# Designing a minibinder against 3-methyladenine DNA glycosylase

The target is 3-methyladenine DNA glycosylase, a DNA repair enzyme, from Gammaproteobacteria; the sequence used may be one domain of it.

Target sequence: MKTTYKNLYQLAAKNCGGVEHLEASLPRPLSVKQLAALGDDRYLSMMTRCVFRAGFVWRVINNKWPGFEEAFSHFNPLAIAHYSDDKLEELAKDTRIVRNFTKIVSVRHNAMYVLDKQHSHGSFGQFIADWSEDDIVGLWLELKKNGSRLGGNSGPGMLRNMGKDTFILTNDVCHALVNQGLMKKFSPTAQRDLRLVEDVFADLRQQSGRSLSELSRMLAFTV

The starting binder has 91 residues: SKFAKLKKFMVKLFKKNGLEKIAKAIDEWPEDMTLEEAEEQVEYLFRNQGLGKYRKESAEVLKELLEKYEDEIDDEQKEFLEDVIEWLESQ

The two are predicted to dock like this:
Amino acid sequence: MKTTYKNLYQLAAKNCGGVEHLEASLPRPLSVKQLAALGDDRYLSMMTRCVFRAGFVWRVINNKWPGFEEAFSHFNPLAIAHYSDDKLEELAKDTRIVRNFTKIVSVRHNAMYVLDKQHSHGSFGQFIADWSEDDIVGLWLELKKNGSRLGGNSGPGMLRNMGKDTFILTNDVCHALVNQGLMKKFSPTAQRDLRLVEDVFADLRQQSGRSLSELSRMLAFTV
Amino acid sequence: SKFAKLKKFMVKLFKKNGLEKIAKAIDEWPEDMTLEEAEEQVEYLFRNQGLGKYRKESAEVLKELLEKYEDEIDDEQKEFLEDVIEWLESQ
């Protein structure tokens, strides 16, 4: 049986210990102006954090983040895009970071990606800010195709942490979508299924006026 | 660092015992992790990376580490290894 927004909200609130606890735990997306005002160095930094946290408890990576900022030139995209291969090899020996060479190489690629959007859109932040949440899966696919290692939940995780309105297909959210009758069994790696999930979130948004980020978190709280 | 040496022993012994995926995962760990961070990362590795079936074998590898490198690890690292072994062997 397909749930309604109202039933979803009530179940999530019950599981959180009441409406007040649920509301305090919901993420708040930034406005278009706020997203555009974030520096492109901050977007590159968050891309890199999401790439490097794969396979780690996130606290391990967060605790090292001051070292990453220093090692990667405070994520200045122009500086990083011009890193030589020798510089990347030096970083692979740098104890201030997690020393995974292919992830380190991805940072230079993503710096170039940020610069390309600077040229086409004025800034990477403006590029992100202008992308409609009605087509958020399109943005996920754009990050996957044109960034480096931003597929899976890494691209969506970067968007969420920067304040872009998005849902995220964690295991809990995927379970909730099926358990609440909103989706049949589906694959979060299949583009067709992602578009069906996007339609489900669009409907829940229509019923509620809630952001994708809030709805995503509410679904997670039902499991 | 102290943790870097322990990490090197772990990687070496997991490779020796044919547990290549675990050895590769540990090799990527920061060399300055605290033992608390390492304990959390062990639990993540065996619960979230599809490696839970190797818990018993991994406990035996760490027991071998304790015996072979007894004089190379300090009391805090020994306690860490003993706690991890106990966790791996629990169901």

The site on the target comprises two loop stretches, Ala54 to Val57 and Thr95 to Asn100, together with the helical residues Arg59, Val60, Asn63 and Lys64. Each step mutates the running best binder and is compared with it. Every structure here, and every gain, loss or neutral effect, is estimated by computation rather than measured.

## The binder's first two helices and the following loop

What does Lys7Arg do in the binder's first helix?

It is predicted to be advantageous, and becomes the running best. Both side chains place a positive charge near the target's Arg99, so the visible difference lies elsewhere. The binder's Asp27 and Glu28 gain backbone hydrogen bonds to Arg99, and Glu28 also settles against it. The benefit may therefore be indirect, through the seating of the second helix.

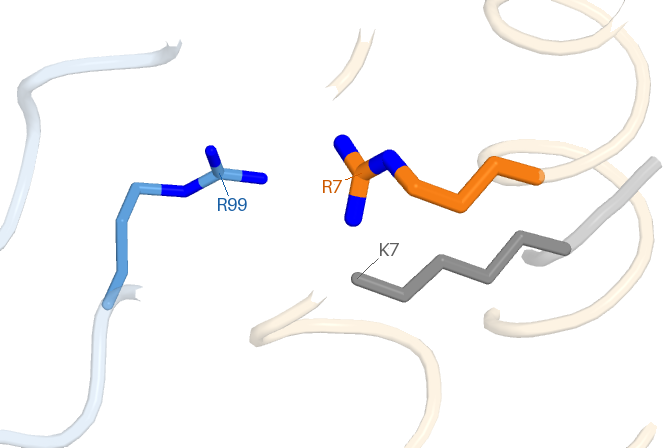
Lys7Arg near the target's Arg99, with the old side chain in gray, the new one in orange and target residues in blue. These views use one predicted model apiece and draw its polar contacts as dashes; only those that persist from model to model count as bonds in the text.

How does the binder fare with Glu28Leu in the second helix and Asp32Gly in the next loop?

The pair is predicted to be very damaging and is dropped. Glu28 ordinarily rests against the target's Arg99 and Asn100, hydrogen bonding to the latter, while Asp32 forms a salt bridge with the target's Lys64. Neither replacement has a polar side chain, and the variant cannot be placed reliably on the target. Either mutation, or both, could be responsible.

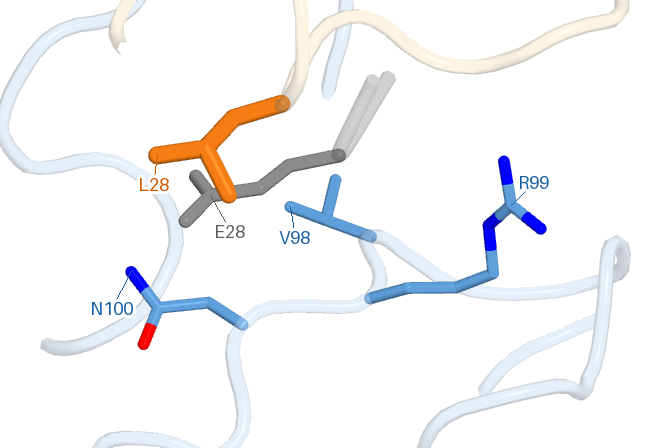
Glu28Leu beside the target's Val98, Arg99 and Asn100.

## The third helix and its neighbors

What happens with Glu40Ser, in the third helix?

A large loss is predicted, so Glu40 stays. Its carboxylate forms a salt bridge with the target's Arg59. Serine is uncharged and much shorter, which may be why no dependable binding position emerges.

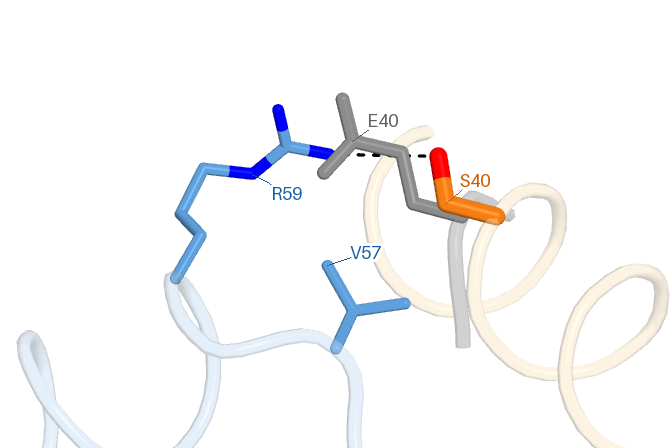
Glu40Ser with the target's Val57 and Arg59.

And with Gln41Met, one residue along?

This variant is expected to be a much weaker binder and is set aside. Gln41 hydrogen bonds to the backbone of the target's Gly55 and Val57 while lying against Phe56. With methionine, the arrangement of the complex becomes uncertain. The two side chains are similar in size, so the likely problem is the missing amide.

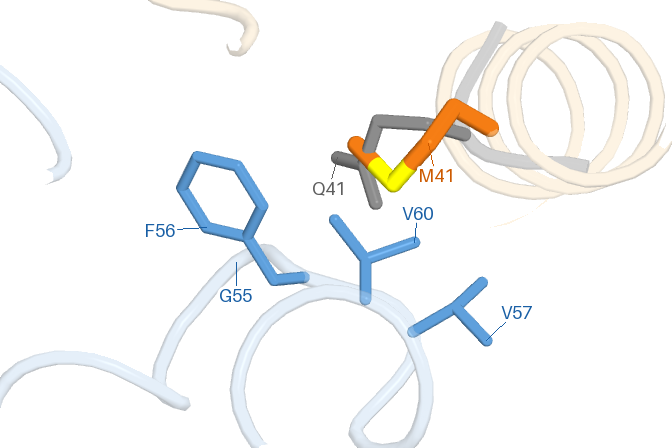
Gln41Met among the target's Gly55, Phe56, Val57 and Val60.

What comes of combining Glu28Ala with Glu40Gln?

Together they are expected to hurt badly, and neither is kept. Alanine cannot make Glu28's side-chain hydrogen bond to the target's Asn100, and glutamine lacks the charge for Glu40's salt bridge to the target's Arg59. The model finds no convincing placement, and this step alone cannot divide the blame.

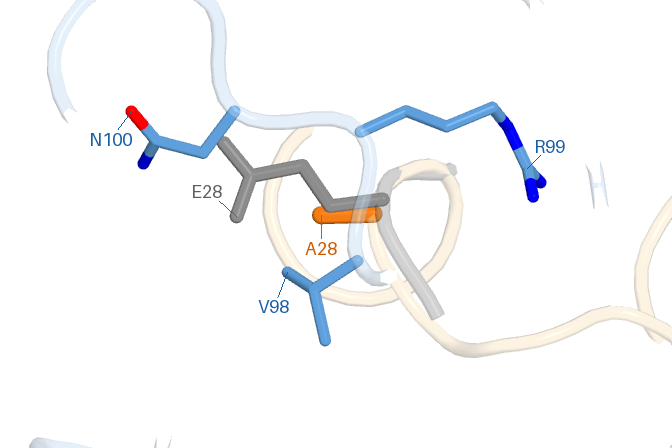
Glu28Ala by the target's Val98, Arg99 and Asn100, with the variant laid onto the earlier design's pose.

How does Glu40Asp compare?

It is predicted to be tolerated, with no clear gain, so the running best keeps glutamate. Aspartate is one carbon shorter but still forms the salt bridge with the target's Arg59. Charge appears to matter more here than exact length.

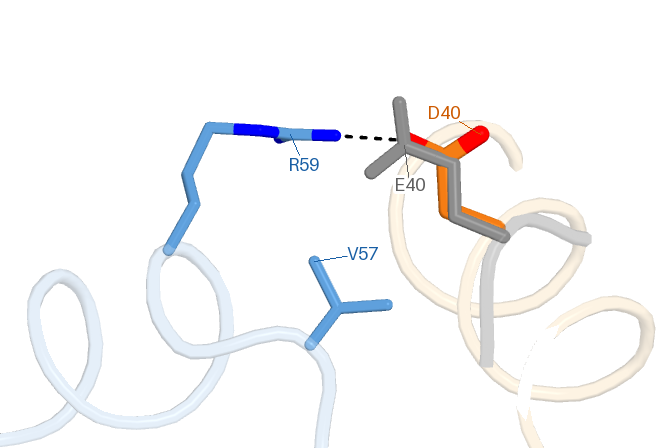
Glu40Asp alongside the target's Val57 and Arg59.

## The fifth helix and the binder's loops

What is the effect of Trp87Phe, in the fifth helix?

It brings a predicted gain and is carried forward. Neither aromatic residue makes a lasting contact with the target, so the contacts do not explain the result. The smaller ring might suit the binder's own fold, but that is conjecture.

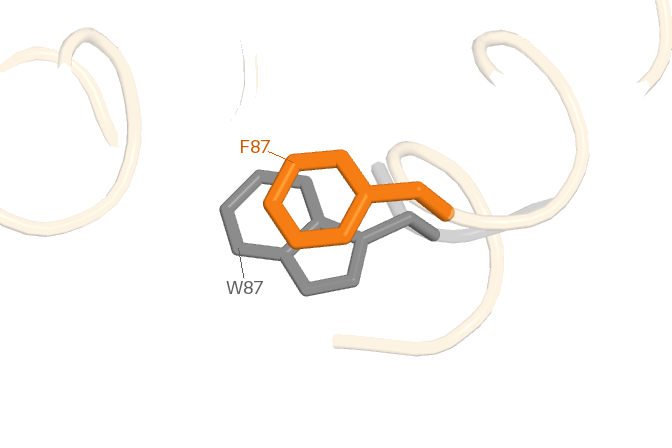
Trp87Phe, with no target residue close enough to be drawn.

What about two loop mutations at once, Glu31Arg and Gln49Trp?

The result is expected to be a stronger binder, and both join the running best. Residue 31 touches the target's Thr95 and shares a backbone hydrogen bond with it, before and after the charge reversal. Gln49 only grazes the target's Gly55, whereas tryptophan lies against both Ala54 and Gly55. Meanwhile, the binder's Met33 loses contact with the target's Val60. A broad ring plausibly suits those two small residues, though neither mutation can be credited separately.

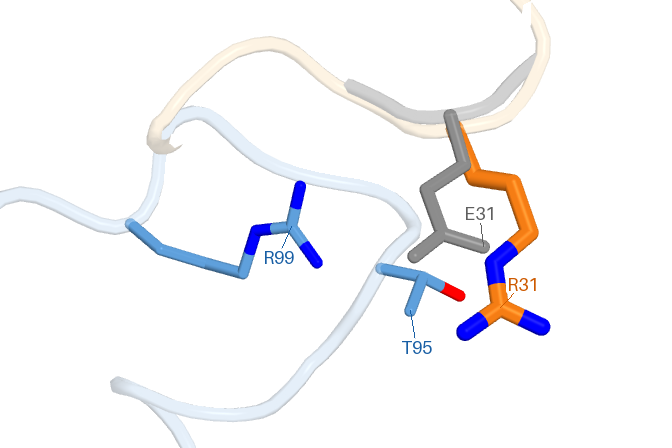
Glu31Arg near the target's Thr95 and Arg99.

## Facing the target's Arg59, Lys64 and Arg99

What does Glu28Ala do on its own?

It is predicted to be damaging and is not adopted. Alanine keeps the backbone hydrogen bond to the target's Arg99, but gives up the hydrogen bond to Asn100 and the close fit against Val98 and Arg99. Glutamate seems useful for both its length and its polar tip.

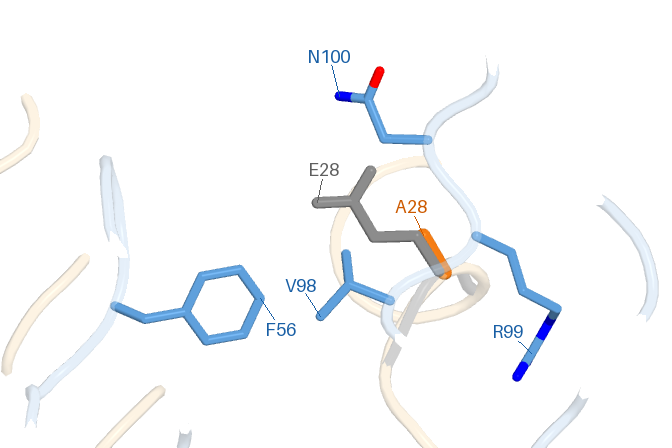
Glu28Ala with the target's Phe56, Val98, Arg99 and Asn100.

How does Asp32Glu turn out in the loop after the second helix?

The predicted loss is large, and aspartate remains. Asp32 engages the target's Lys64 through a salt bridge, a backbone hydrogen bond and close packing. Glutamate has the same charge, yet leaves the binder without a well-defined position. The extra carbon may fit poorly here, in contrast to the freedom in length at the binder's position 40.

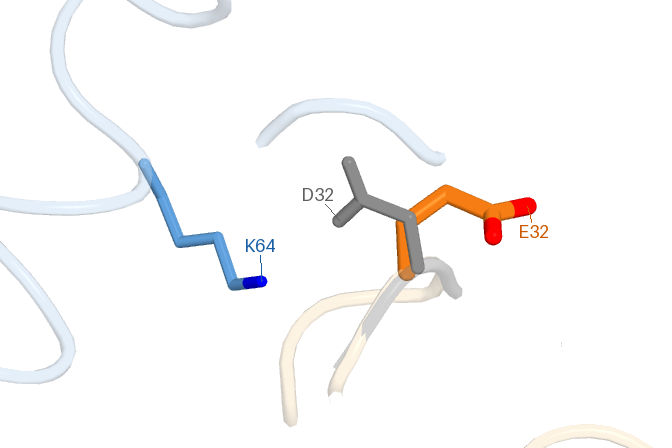
Asp32Glu by the target's Lys64, with the variant laid onto the earlier design's pose.

What follows from Glu40Gln alone?

It is expected to hurt, so the running best stands. The salt bridge with the target's Arg59 becomes a hydrogen bond from a neutral amide. With aspartate tolerated and serine far worse, this suggests that a polar contact partly substitutes for a negative charge.

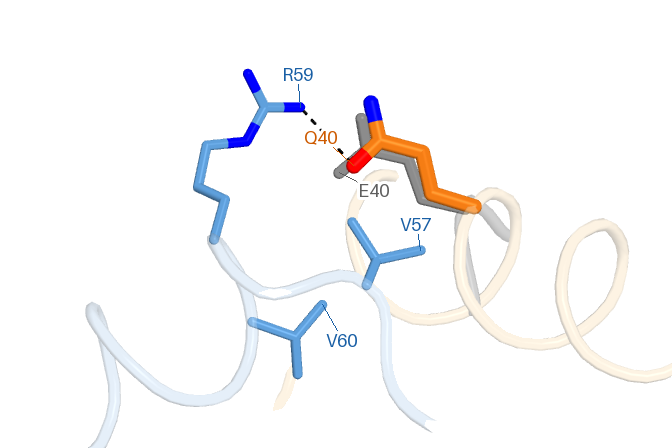
Glu40Gln next to the target's Val57, Arg59 and Val60.

What if Arg7Lys restores the starting residue in the first helix?

The reversal is predicted to be strongly damaging, and Arg7 is retained. Either residue puts a like charge near the target's Arg99, and the only contact lost is the packing of the binder's Asp32 against the target's Lys64. That hardly explains so large an effect, but both comparisons at this position favor arginine.

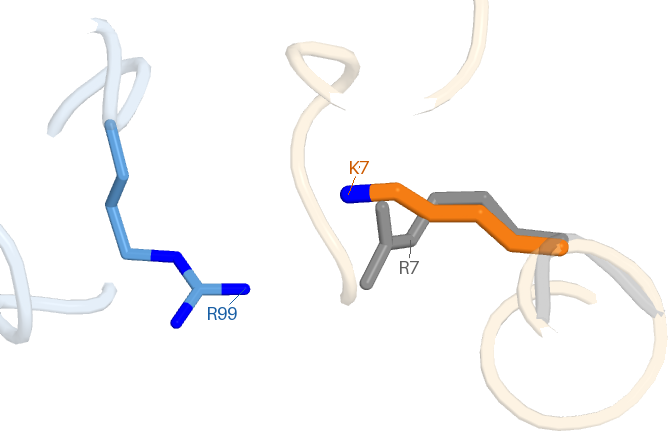
Arg7Lys near the target's Arg99, with the old binder laid onto the new pose.

## The loop after the second helix, and the fourth helix

Where does the loop mutation Pro30Ala lead?

It leads to a large predicted loss and is discarded. Pro30 nestles against the target's Ile97 and Val98, whereas the alanine variant has no trustworthy placement. Proline offers more nonpolar surface and restricts the backbone, so it may both fill this spot and shape the loop for its neighbors.

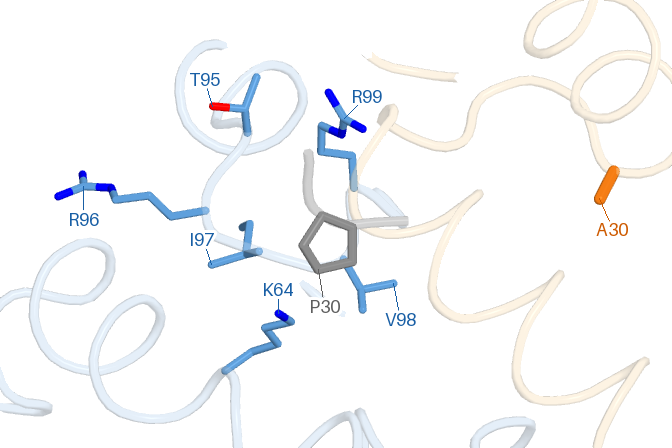
Pro30Ala with the target's Lys64 and Thr95 to Arg99, the variant laid onto the earlier design's pose.

And Arg31Tyr, next door?

The variant is expected to be a weaker binder, so arginine stays. Tyrosine preserves the backbone hydrogen bond and packing with the target's Thr95, and adds contact with Arg99. These contacts do not account for the loss, and they show that touching more of the target need not improve a design.

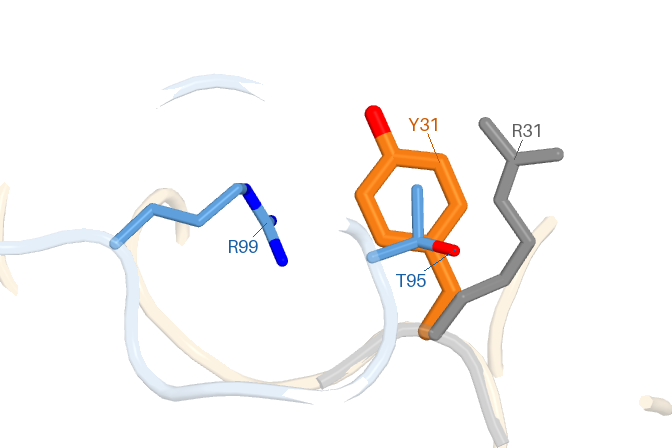
Arg31Tyr beside the target's Thr95 and Arg99.

What does Glu67Asp do in the fourth helix?

It is predicted to be tolerated, changing little, and is not carried forward. Neither residue has a steady contact with the target, and the charge is conserved, which fits a neutral outcome.

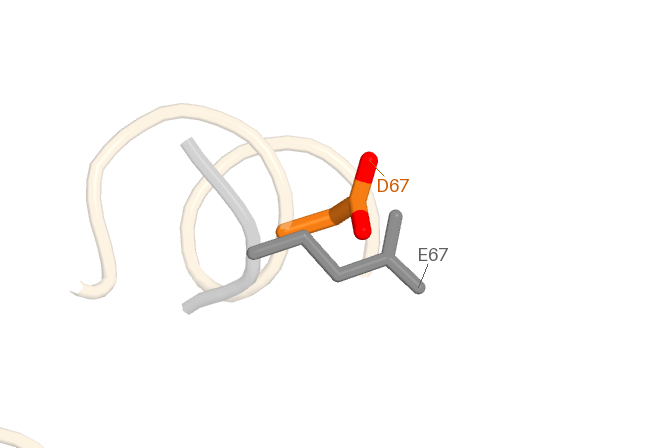
Glu67Asp, with no target residue near enough to be shown.

How do Arg31Glu and Asp32Glu behave together?

They give a predicted loss, and the running best is unchanged. Residue 31 keeps its contacts with the target's Thr95. Glu32 retains the backbone hydrogen bond to the target's Lys64 but loses the salt bridge and packing, again suggesting a poor fit. The loss is milder than with Asp32Glu alone, so the effect of one loop residue may depend on its neighbor.

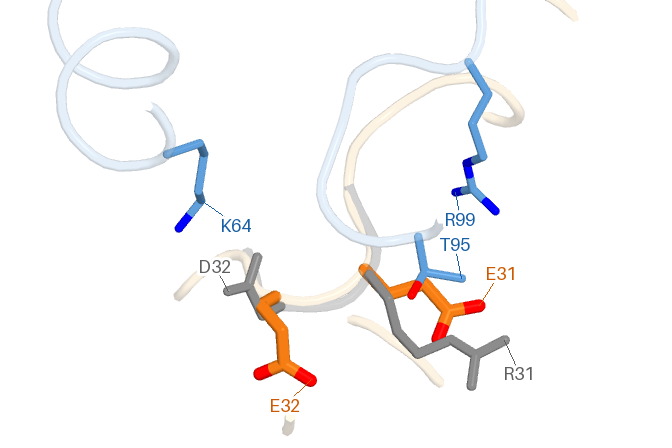
Arg31Glu and Asp32Glu with the target's Lys64, Thr95 and Arg99.

## The whole interface

The best design overall carries Lys7Arg, Glu31Arg, Gln49Trp and Trp87Phe. It is predicted to be a far better binder than the start, with a confidently modelled interface.

Its sequence: SKFAKLRKFMVKLFKKNGLEKIAKAIDEWPRDMTLEEAEEQVEYLFRNWGLGKYRKESAEVLKELLEKYEDEIDDEQKEFLEDVIEFLESQ

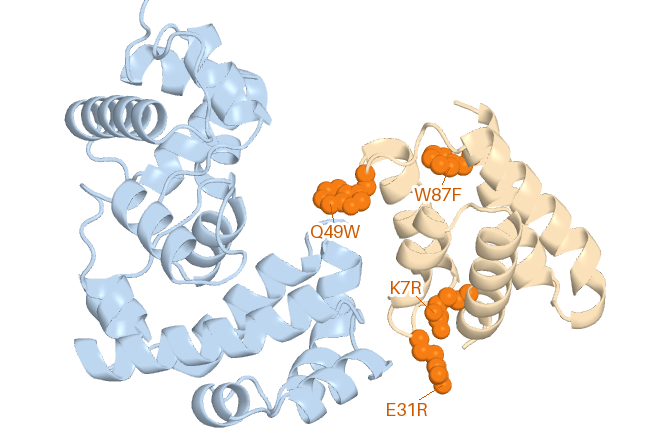
The whole final complex, with the target in pale blue, the binder in pale orange and side chains that differ from the start as orange spheres.

What does this target want from a binder?

The predictions favor acidic side chains opposite the target's Arg59 and Lys64: glutamate or aspartate at binder position 40, and specifically aspartate at 32. They favor an amide, Gln41, for the target backbone at Gly55 and Val57; a long polar residue, Glu28, reaching the target's Asn100; and Pro30 against the target's Ile97 and Val98.

Trp49, covering the target's Ala54 and Gly55, is favored in combination with Arg31. The binder's Arg7 and Phe87 are also preferred, for reasons less clear. Other modelled contacts go untested by mutation: the binder's Trp29 and Tyr44 lie against the target's Phe56, and its Glu37 meets the target's Val60, Asn63 and Lys64.

In the binder, the predictions argue against neutralizing position 40, lengthening Asp32, trimming Glu28 or Pro30 to alanine, replacing Gln41 with methionine, or putting tyrosine at 31. Even keeping the charge is no guarantee, as lysine at 7 and glutamate at 32 are both expected to hurt.